# Fitting a minibinder to a GNAT family acetyltransferase

The surface this binder covers is built largely from helices and loops, with methionines and phenylalanines lying beside many acidic side chains. It belongs to an acetyltransferase (GNAT) family protein from Alphaproteobacteria.

Target sequence: MLQIVSTAERPDLVATTARWRWAAFFQDVMSLEEMIAMEAEAANDELLPTVLVLLEDEEPVGMVALCLDDLDGRPDVNPWLAGLYVADAHRGKGYARRLITALESLAARAGIKRLSLYTASAIELYRKAGWSGVESFSKDSDTYWIMQKSL

The 74-residue starting binder: MKRPTPSYLRRAERTVERIVAEAAERSRRRGRPLSDERLVRLAAYDLLYRLVKDGFPQSARPLVRDFAARLRAR

The two are predicted to dock like this:
């Protein structure tokens, strides 16, 4: 059974989402324990973005976030879909698409009229989900696209 | 060790300060104002996250430490 829940509804899931972000980006920066403590403190202070987690039979298998200011200096394109992740063992099951759709629905219910994201490698995934590239920029010799979707 | 340019760092710091100021205002409107020290720590965490995501994981902690120290001295 698939469920999508927020970490606000399930604060026990913050340790899991922190582990995924730590494994992806922070292993050289801090310990896993520091990362979990940091993310739990940010959630407690109401500064953590809205985070959705996909559960398969109560097992967390992926996440996505709604946040502000994912690129510096672009308040004109807030808010953002960010942090889309599906665990390797669960890829190929359409779970990335489910998370994208759930975040769009959450944002629409909150009265948000447009979402943005940026990506270098997942352009076709988001295009198939109805997102359009609107602007490109270079970062570290890669071309990134800001993509948007009206809700 | 890969380091951000000075202009990138100044821009990132300004973005973080704006985000944290907006969060501070929101917390006051909700009747639960964040202390100055909590705001400095949250600013430090936000900048750390941005630097790491933008490809500067090894230089991030010293830069964030310097940023936090400047905020505390205000």
């Amino acid at each position: 059974m698939l469920q999508i829940v927020s970490t606000a509804e399930r604060p026990d899931l913050v340790a899991t989402t922190a582990r995924w972000r730590w494994a992806a980006f922070f292993q050289d920066v801090m310990s896993l324990e520091e990362m979990i403590a940091m993310e739990a403190e940010a959630a407690n202070d109401e500064l953590l973005p809205t985070v959705l987690v996909l559960l398969e039979d109560e097992e967390p298998v992926g996440m996505v976030a709604l946040c502000l200011d994912d690129l510096d200096g672009r308040p004109d394109v807030n808010p953002w879909l960010a942090g889309l992740y599906v665990a390797d063992a669960h890829r190929g099951k359409g779970y990335a698409r489910r998370l994208i759709t759930a975040l769009e629905s959450l944002a629409a219910r909150a009265g948000i009229k447009r979402l943005s994201l940026y990506t270098a490698s997942a352009i076709e995934l988001y295009r198939k989900a109805g997102w359009s590239g609107v602007e490109s920029f270079s970062k570290d010799s890669d071309t990134y696209w800001i993509m948007q979707k009206s809700l | 060790m890969k380091r951000p340019t000075p202009s990138y760092l100044r821009r990132a710091e300004r973005t973080v300060e704006r985000i944290v100021a907006e969060a501070a205002e929101r917390s006051r409107r909700r009747g639960r104002p964040l202390s100055d020290e909590r705001l400095v720590r949250l600013a430090a965490y936000d900048l750390l996250y941005r630097l790491v995501k933008d490809g500067f994981p090894q230089s991030a902690r010293p830069l964030v430490r310097d940023f936090a120290a400047r905020l505390r001295a205000r």

Each step makes mutations in the parent sequence, meaning the best binder so far. Every structure and outcome here comes from computer predictions of the interface, and none is measured.

## 1. R18G and Y49V

Can you tell me what R18G with Y49V does to predicted affinity for the target? It leaves it about unchanged.

In the binder's first helix, glycine gives up Arg18's salt bridge to target Asp69. In the second helix, valine keeps Tyr49's contact with target Phe26 but no longer reaches target Arg21. Binder Arg50 also loses its salt bridge to target Asp72. The contacts don't explain why these losses cost so little, and the parent sequence stays.

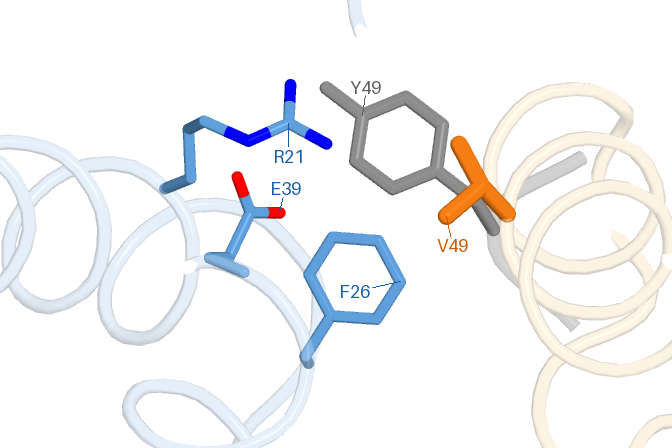
Y49V beside target Arg21 and Phe26, with the old side chain gray, the new one orange and target residues blue. Only one of the repeated predictions is pictured each time, with dashes for its possible hydrogen bonds; the discussion ignores those that don't recur across predictions.

## 2. I19L and R61L

Is binding predicted to be tighter or looser after I19L and R61L? Looser.

In the parent sequence, Ile19 in the first helix rests against target Asp69. Binder Arg61, in the third helix, hydrogen-bonds to the backbone of target Val29 and pairs with target Glu34. Leucine can make neither polar interaction, a plausible cost, but the variant cannot be placed reliably on the target, so its contacts are unknown. Neither mutation is kept.

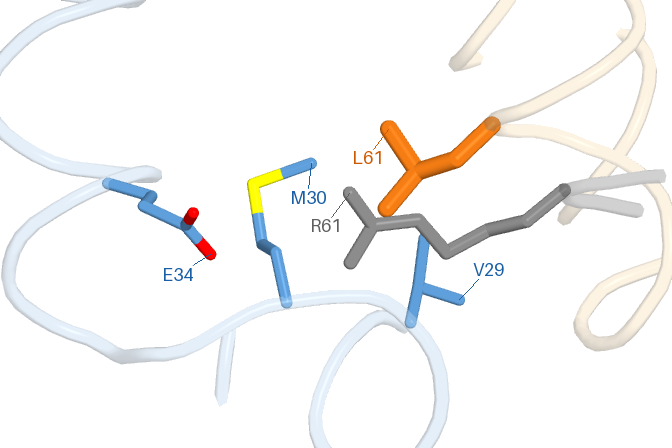
R61L near target Val29, Met30 and Glu34.

## 3. A12H and R50N

Judge the variant with A12H and R50N: does predicted binding drop? Yes, it drops.

Binder Ala12, in the first helix, only grazes target Asp72. Binder Arg50, in the second, forms a salt bridge with that aspartate and a hydrogen bond to the backbone of target Asp69. Asparagine is shorter and uncharged, while histidine adds bulk beside the same acidic loop. Either could hurt, and there is no trustworthy bound structure to consult. Both are discarded.

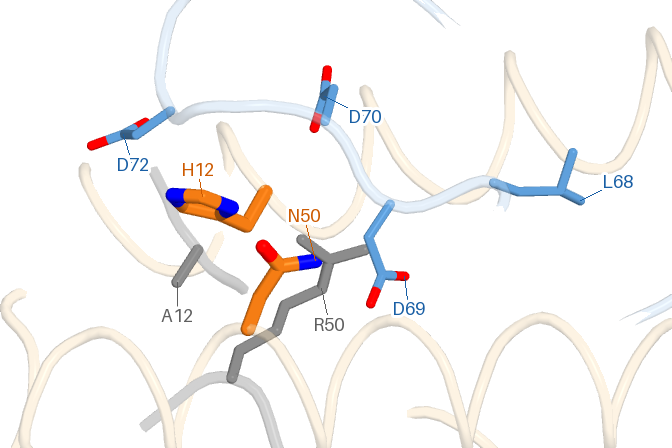
R50N and A12H beside target Asp69, Asp70 and Asp72.

## 4. Y45F and A68N

What do Y45F and A68N do to computed affinity? They raise it greatly.

Binder position 45, in the second helix, lies against target Met38 before and after. Removing tyrosine's hydroxyl may suit that greasy neighbor. Binder position 68, in the third helix, makes no lasting target contact in either form, though a contribution from it cannot be excluded. Elsewhere, binder Arg11 settles against target Asp72 and Gly73, and binder Lys53 gains a hydrogen bond to target Tyr118. Both mutations enter the parent sequence.

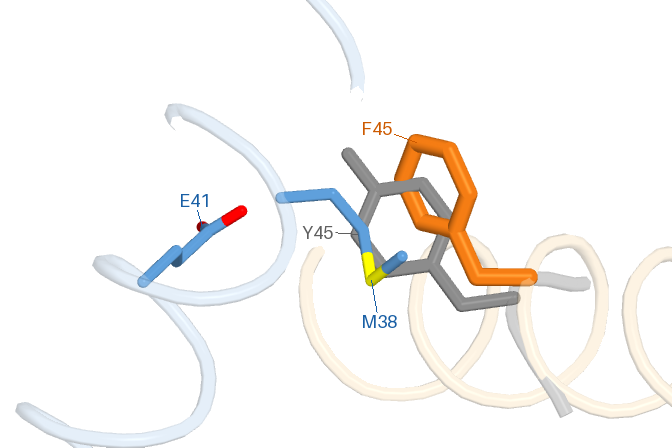
Y45F beside target Met38 and Glu41.

## 5. R50K and K53R

Should we expect tighter or looser binding after R50K and K53R? Looser.

Both second-helix mutations preserve charge, and the salt bridges survive, from binder position 50 to target Asp72 and from 53 to target Asp70. However, binder Arg53 leans on target Phe25 and lacks lysine's hydrogen bonds to the target's Tyr118 and Asp70 backbone. Binder Arg11 also loses its packing. Side-chain shape seems to matter here as well as charge, and the parent sequence stands.

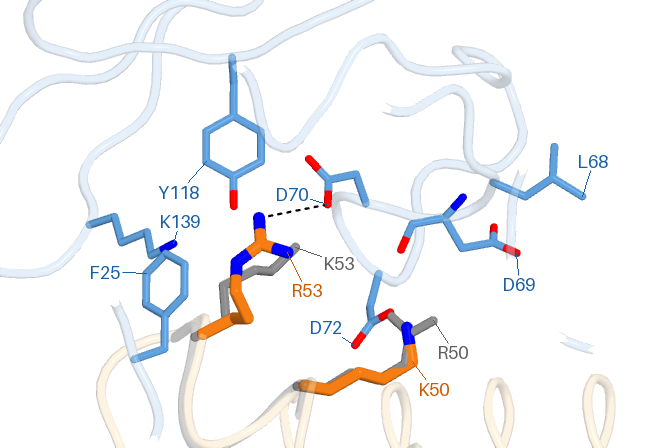
R50K and K53R among target Phe25, Asp70, Asp72 and Tyr118.

## 6. A12H and R18Y

Consider A12H with R18Y: does modelled binding fall? Yes, it falls sharply.

Binder His12 presses on target Asp72 and hydrogen-bonds to it, where alanine hardly reached, while binder Arg50 loses its salt bridge to that residue. Binder Tyr18 drops arginine's bridge to target Asp69. Both bridges also vanish in step 1 at little cost, so the added bulk at either position may be the greater problem. Neither mutation is carried forward.

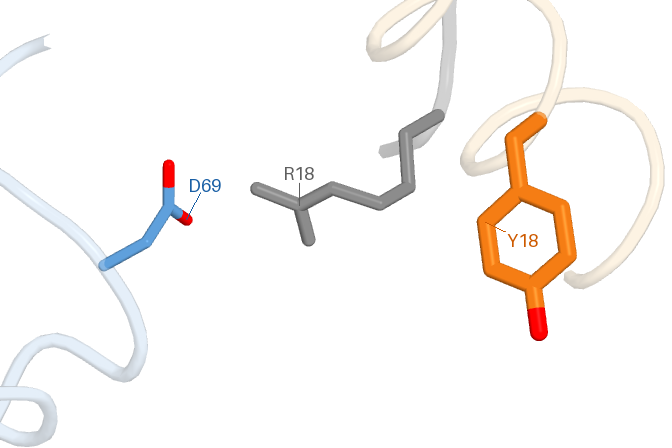
R18Y beside target Asp69.

## 7. Y8R and D46N

Can you say what Y8R and D46N do to predicted affinity? They raise it.

Binder Tyr8, in the first helix, skims target Asp72, whereas arginine skims target Lys139 and Asp140. Binder position 46, in the second helix, has no persistent target contact before or after. Binder Thr15 gains contacts with target Asp72 and Gly73, and binder Asp54 no longer sits close to the like-charged Asp72. Both mutations make the binder more positive, which may suit this acidic surface, and both join the parent sequence.

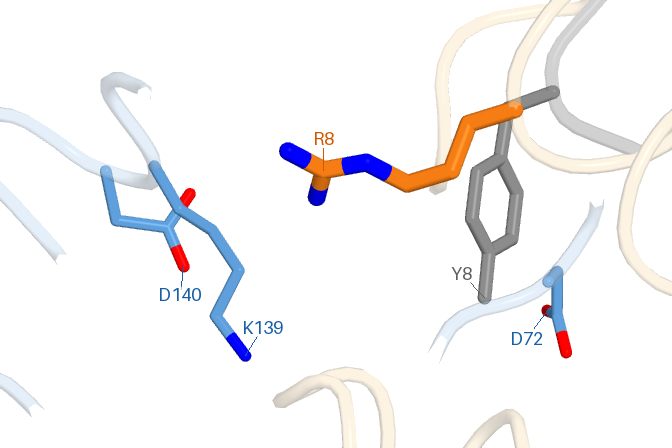
Y8R with target Asp72, Lys139 and Asp140.

## 8. L39A and Y49L

Tighter or looser predicted binding after L39A and Y49L? Much looser.

In the parent sequence, Tyr49 lies against target Arg21 and Phe26 and hydrogen-bonds to the arginine, a bond leucine cannot make. Binder Leu39, also in the second helix, has no stable target contact, but shrinking it might weaken the binder's own fold. No dependable bound arrangement emerges, so the cause stays open, and the pair is dropped.

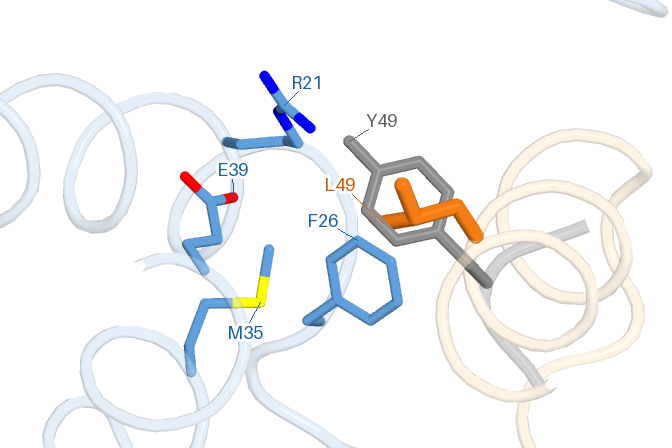
Y49L near target Arg21 and Phe26.

## 9. R8Y and F45Y

Judge the variant with R8Y and F45Y: does computed binding drop? Yes, it does.

Both mutations restore starting residues. Binder Tyr45 keeps the contact with target Met38 and adds a hydrogen bond to target Glu39, a reminder that an extra bond need not mean a better design. Binder Tyr8 returns to the edge of target Asp72, binder Arg11 and Thr15 lose their packing there, and binder Asp54 again approaches that like charge. The parent sequence keeps Arg8 and Phe45.

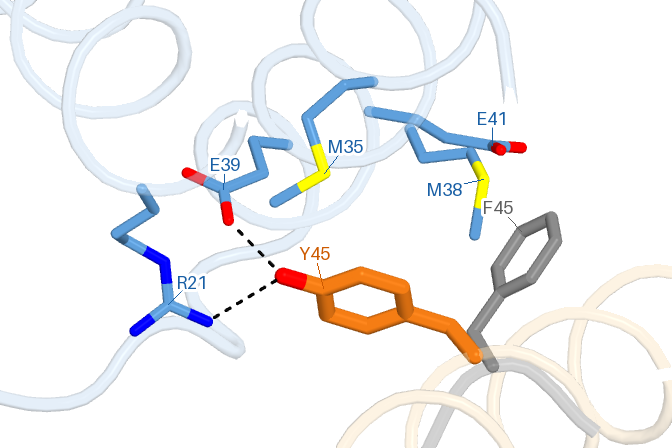
F45Y beside target Met35, Met38 and Glu39.

## 10. F45W and Y49L

What happens to predicted affinity with F45W and Y49L? It rises.

Where binder Phe45 rests only on target Met38, tryptophan spans target Met30, Met35 and Met38. Flexible methionines mold well around a broad aromatic ring, which may explain the gain. Binder Leu49 keeps tyrosine's contact with target Phe26 but lets go of target Arg21. Since Y49L also appears in step 8, either L39A drives that loss or tryptophan compensates here. Both mutations pass into the parent sequence.

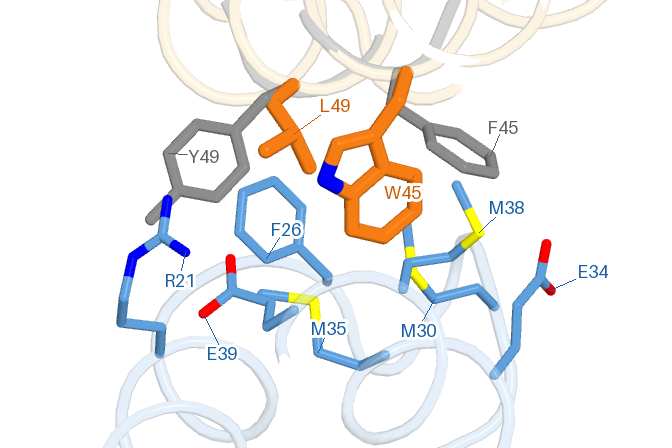
F45W and Y49L among target Phe26, Met30, Met35 and Met38.

## 11. W45F and L48V

Is modelled binding tighter or looser after W45F and L48V? Far looser.

Binder Phe45 touches target Met38, Glu39 and Ala42, giving up tryptophan's reach to Met30 and Met35. One helical turn along, binder position 48 trades faint contact with target Val29 and Met30 for faint contact with Met30 and Met38. The whole binder shifts, and its Arg30 loses a salt bridge to target Glu46. Shrinking both side chains may leave the methionine patch underfilled. Neither is kept.

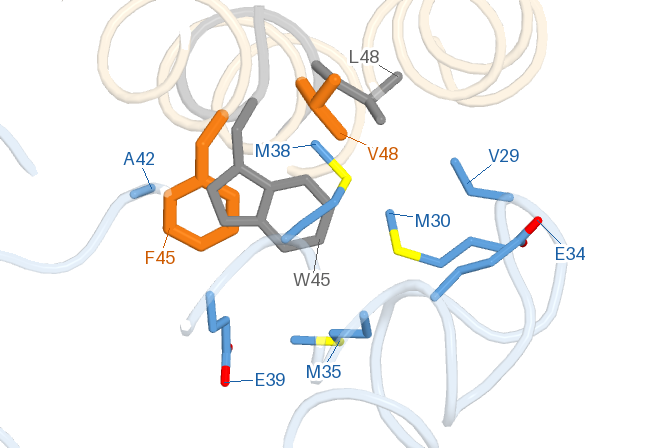
W45F and L48V near target Val29, Met30, Met35 and Met38.

## 12. A12Y and R70S

Take A12Y with R70S: does predicted binding drop? Yes, steeply.

Binder Tyr12 presses against target Asp72, which alanine only brushes, and binder Lys53 loses contact with target Phe25. Binder position 70, in the third helix, has no regular target partner in either form. A large ring may crowd the acidic loop, although the lost positive charge could also count. The parent sequence is unchanged.

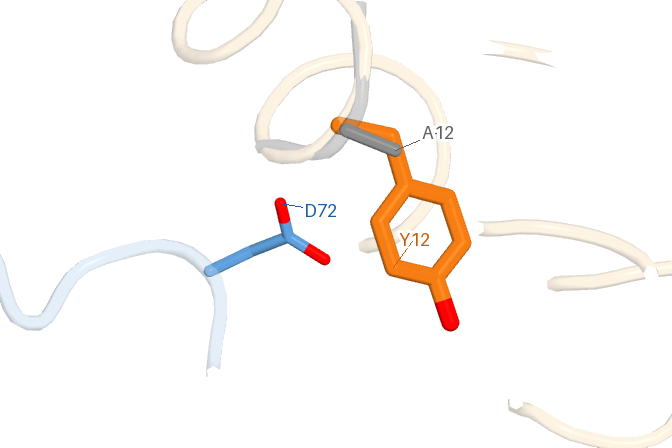
A12Y beside target Asp72.

## 13. L42I and W45F

Can you tell me what L42I and W45F do to expected affinity? They lower it.

Binder position 42, in the second helix, touches target Leu47 as either leucine or isoleucine, though binder Leu34 comes away from target Asp45. Binder Phe45 again exchanges target Met30 and Met35 for Glu39 and Ala42. Poorer coverage of the methionines is a likely cost, but this pair cannot isolate it. Both mutations are set aside.

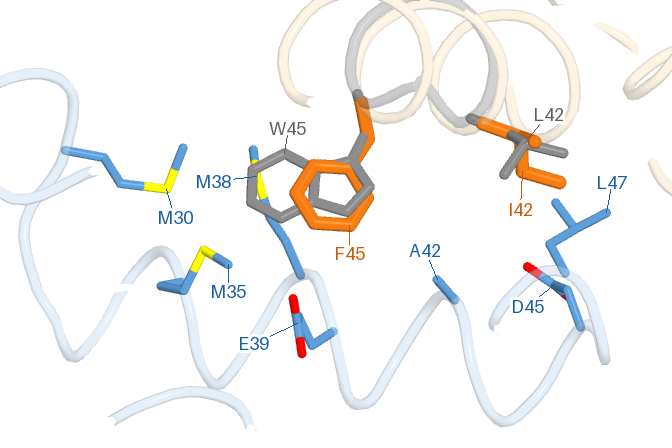
L42I and W45F with target Met30, Met35, Met38 and Leu47.

## 14. A12Y and L42I

Tighter or looser computed binding after A12Y and L42I? Looser by a wide margin.

Binder Tyr12 again turns a glancing contact with target Asp72 into a close one. This time binder Ile42 loses leucine's hold on target Leu47, and the binder's Leu34 and Arg38 lose contacts with target Asp45. Bulk at one position and branching near the backbone at the other may together unsettle the fit. The parent sequence stays.

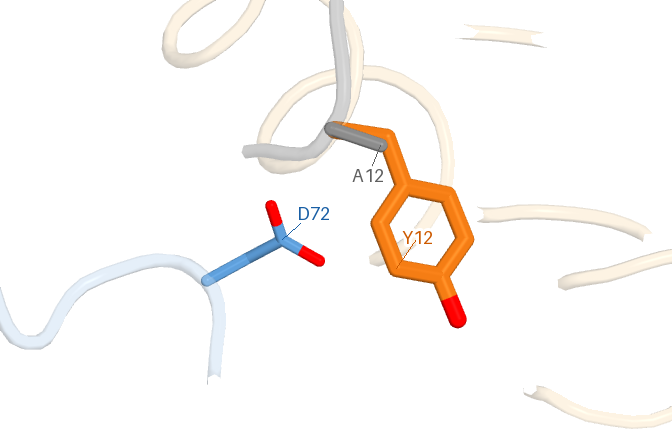
A12Y next to target Asp72.

## 15. L42I and R50L

Judge L42I with R50L: does predicted binding decline? Yes, heavily.

Binder Leu50 rests on target Asp72 but cannot replace arginine's salt bridge there or its hydrogen bond to the backbone of target Asp69. A nonpolar group against a carboxylate is generally a poor trade. Binder Ile42 again parts from target Leu47. New salt bridges, from binder Arg11 to target Asp72 and binder Arg26 to target Glu46, apparently fail to compensate. Neither mutation is retained.

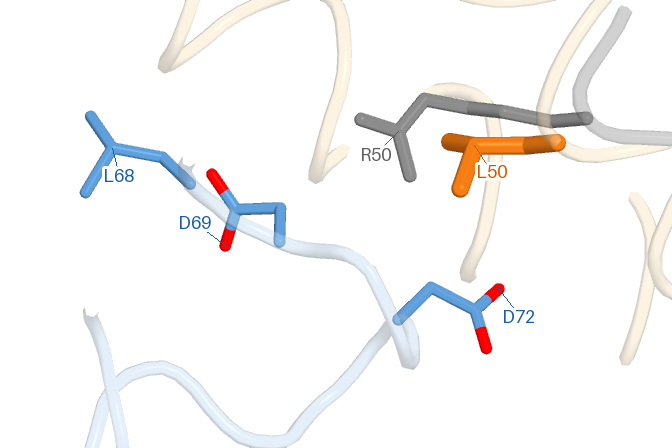
R50L beside target Leu68, Asp69 and Asp72.

## 16. W45F and S59A

What do W45F and S59A do to modelled affinity? They reduce it.

Binder position 59, in the third helix, has no consistent target contact as serine or alanine. Binder Phe45 keeps target Met38 but once more misses Met30 and Met35. With its companion making no contact, this is the clearest suggestion that tryptophan's reach matters, though S59A could act indirectly. The parent sequence keeps Trp45 and Ser59.

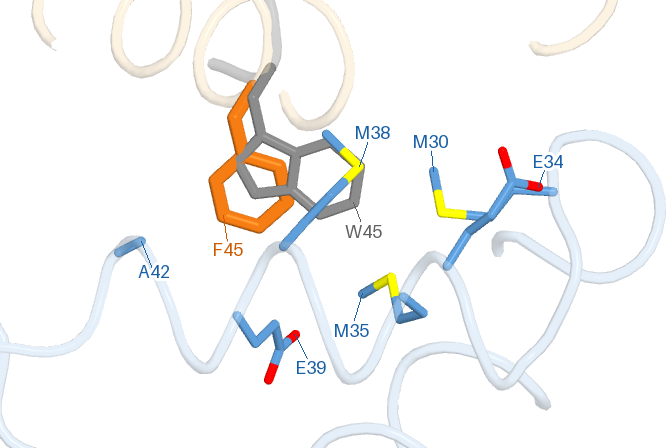
W45F among target Met30, Met35, Met38 and Ala42.

## 17. A12Y and P57K

Is binding expected to be tighter or looser after A12Y and P57K? Much looser.

In a binder loop, Pro57 just brushes target Val29, while lysine lies against it and hydrogen-bonds to the backbone of target Phe25. Binder Tyr12 again bears on target Asp72, and the binder's Leu34 and Arg38 lose contacts with target Asp45. The recurring losses with a large residue at position 12 point toward tyrosine, though removing proline may also loosen the loop. Both are discarded.

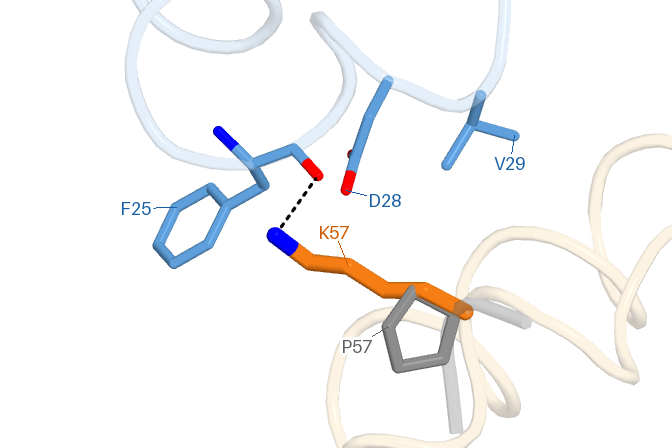
P57K near target Phe25, Asp28 and Val29.

## 18. R50L and R65E

Weigh up R50L with R65E: does computed binding drop? Yes, it drops a long way.

Leucine removes the group that ties binder Arg50 to target Asp72 and the Asp69 backbone. Binder Arg65, in the third helix, has no settled target contact, but glutamate there makes the binder more negative toward an acidic site. The variant's placement is too uncertain to reveal new contacts, so both explanations are inferences. Neither mutation is kept.

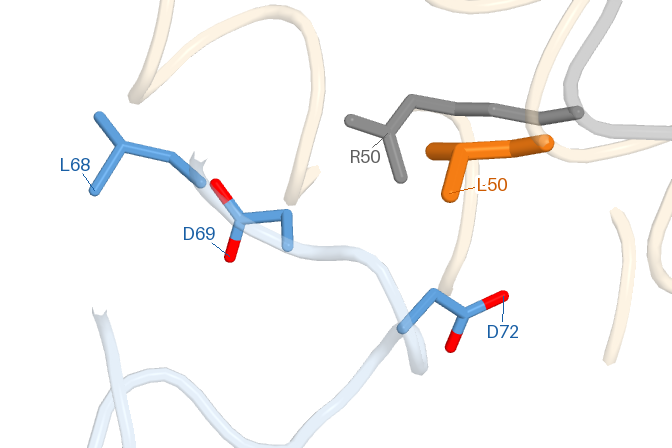
R50L with target Asp69 and Asp72.

## What this target wants from a binder

The best design comes from step 10. It carries Y8R, Y45W, D46N, Y49L and A68N, has a confidently modelled interface, and is predicted to bind far better than the start.

Its sequence: MKRPTPSRLRRAERTVERIVAEAAERSRRRGRPLSDERLVRLAAWNLLLRLVKDGFPQSARPLVRDFNARLRAR

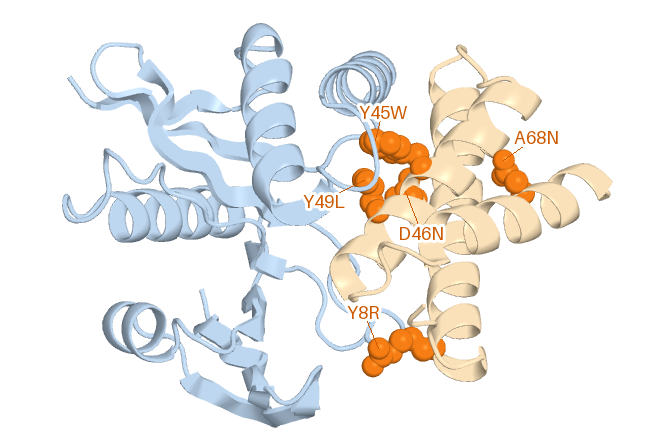
The final complex, with the target pale blue, the binder pale orange and side chains that differ from the start as orange spheres.

The predictions favor a broad aromatic at binder position 45, with tryptophan the best of those tried for covering target Met30, Met35 and Met38. Nonpolar binder residues surround it: Leu49 and Val52 on target Phe26, and Leu42 on target Leu47. Position 49 appears able to accept several side chains, depending on the accompanying mutation.

They also favor positive side chains facing the target's acids. Binder Arg50 joins target Asp72 and the Asp69 backbone, binder Lys53 pairs with target Asp70, and binder Arg61 holds target Glu34 and the Val29 backbone. The binder's Arg30, Arg38 and Arg41 meet the target's Glu46, Asp45 and Glu41, though no step mutates them.

The predictions disfavor histidine or tyrosine in place of the binder's small Ala12, every tested replacement of Arg50, isoleucine at 42, and shrinking Trp45, especially together with Leu48. Because the mutations all come in pairs, these recurring patterns are firmer guides than any single step.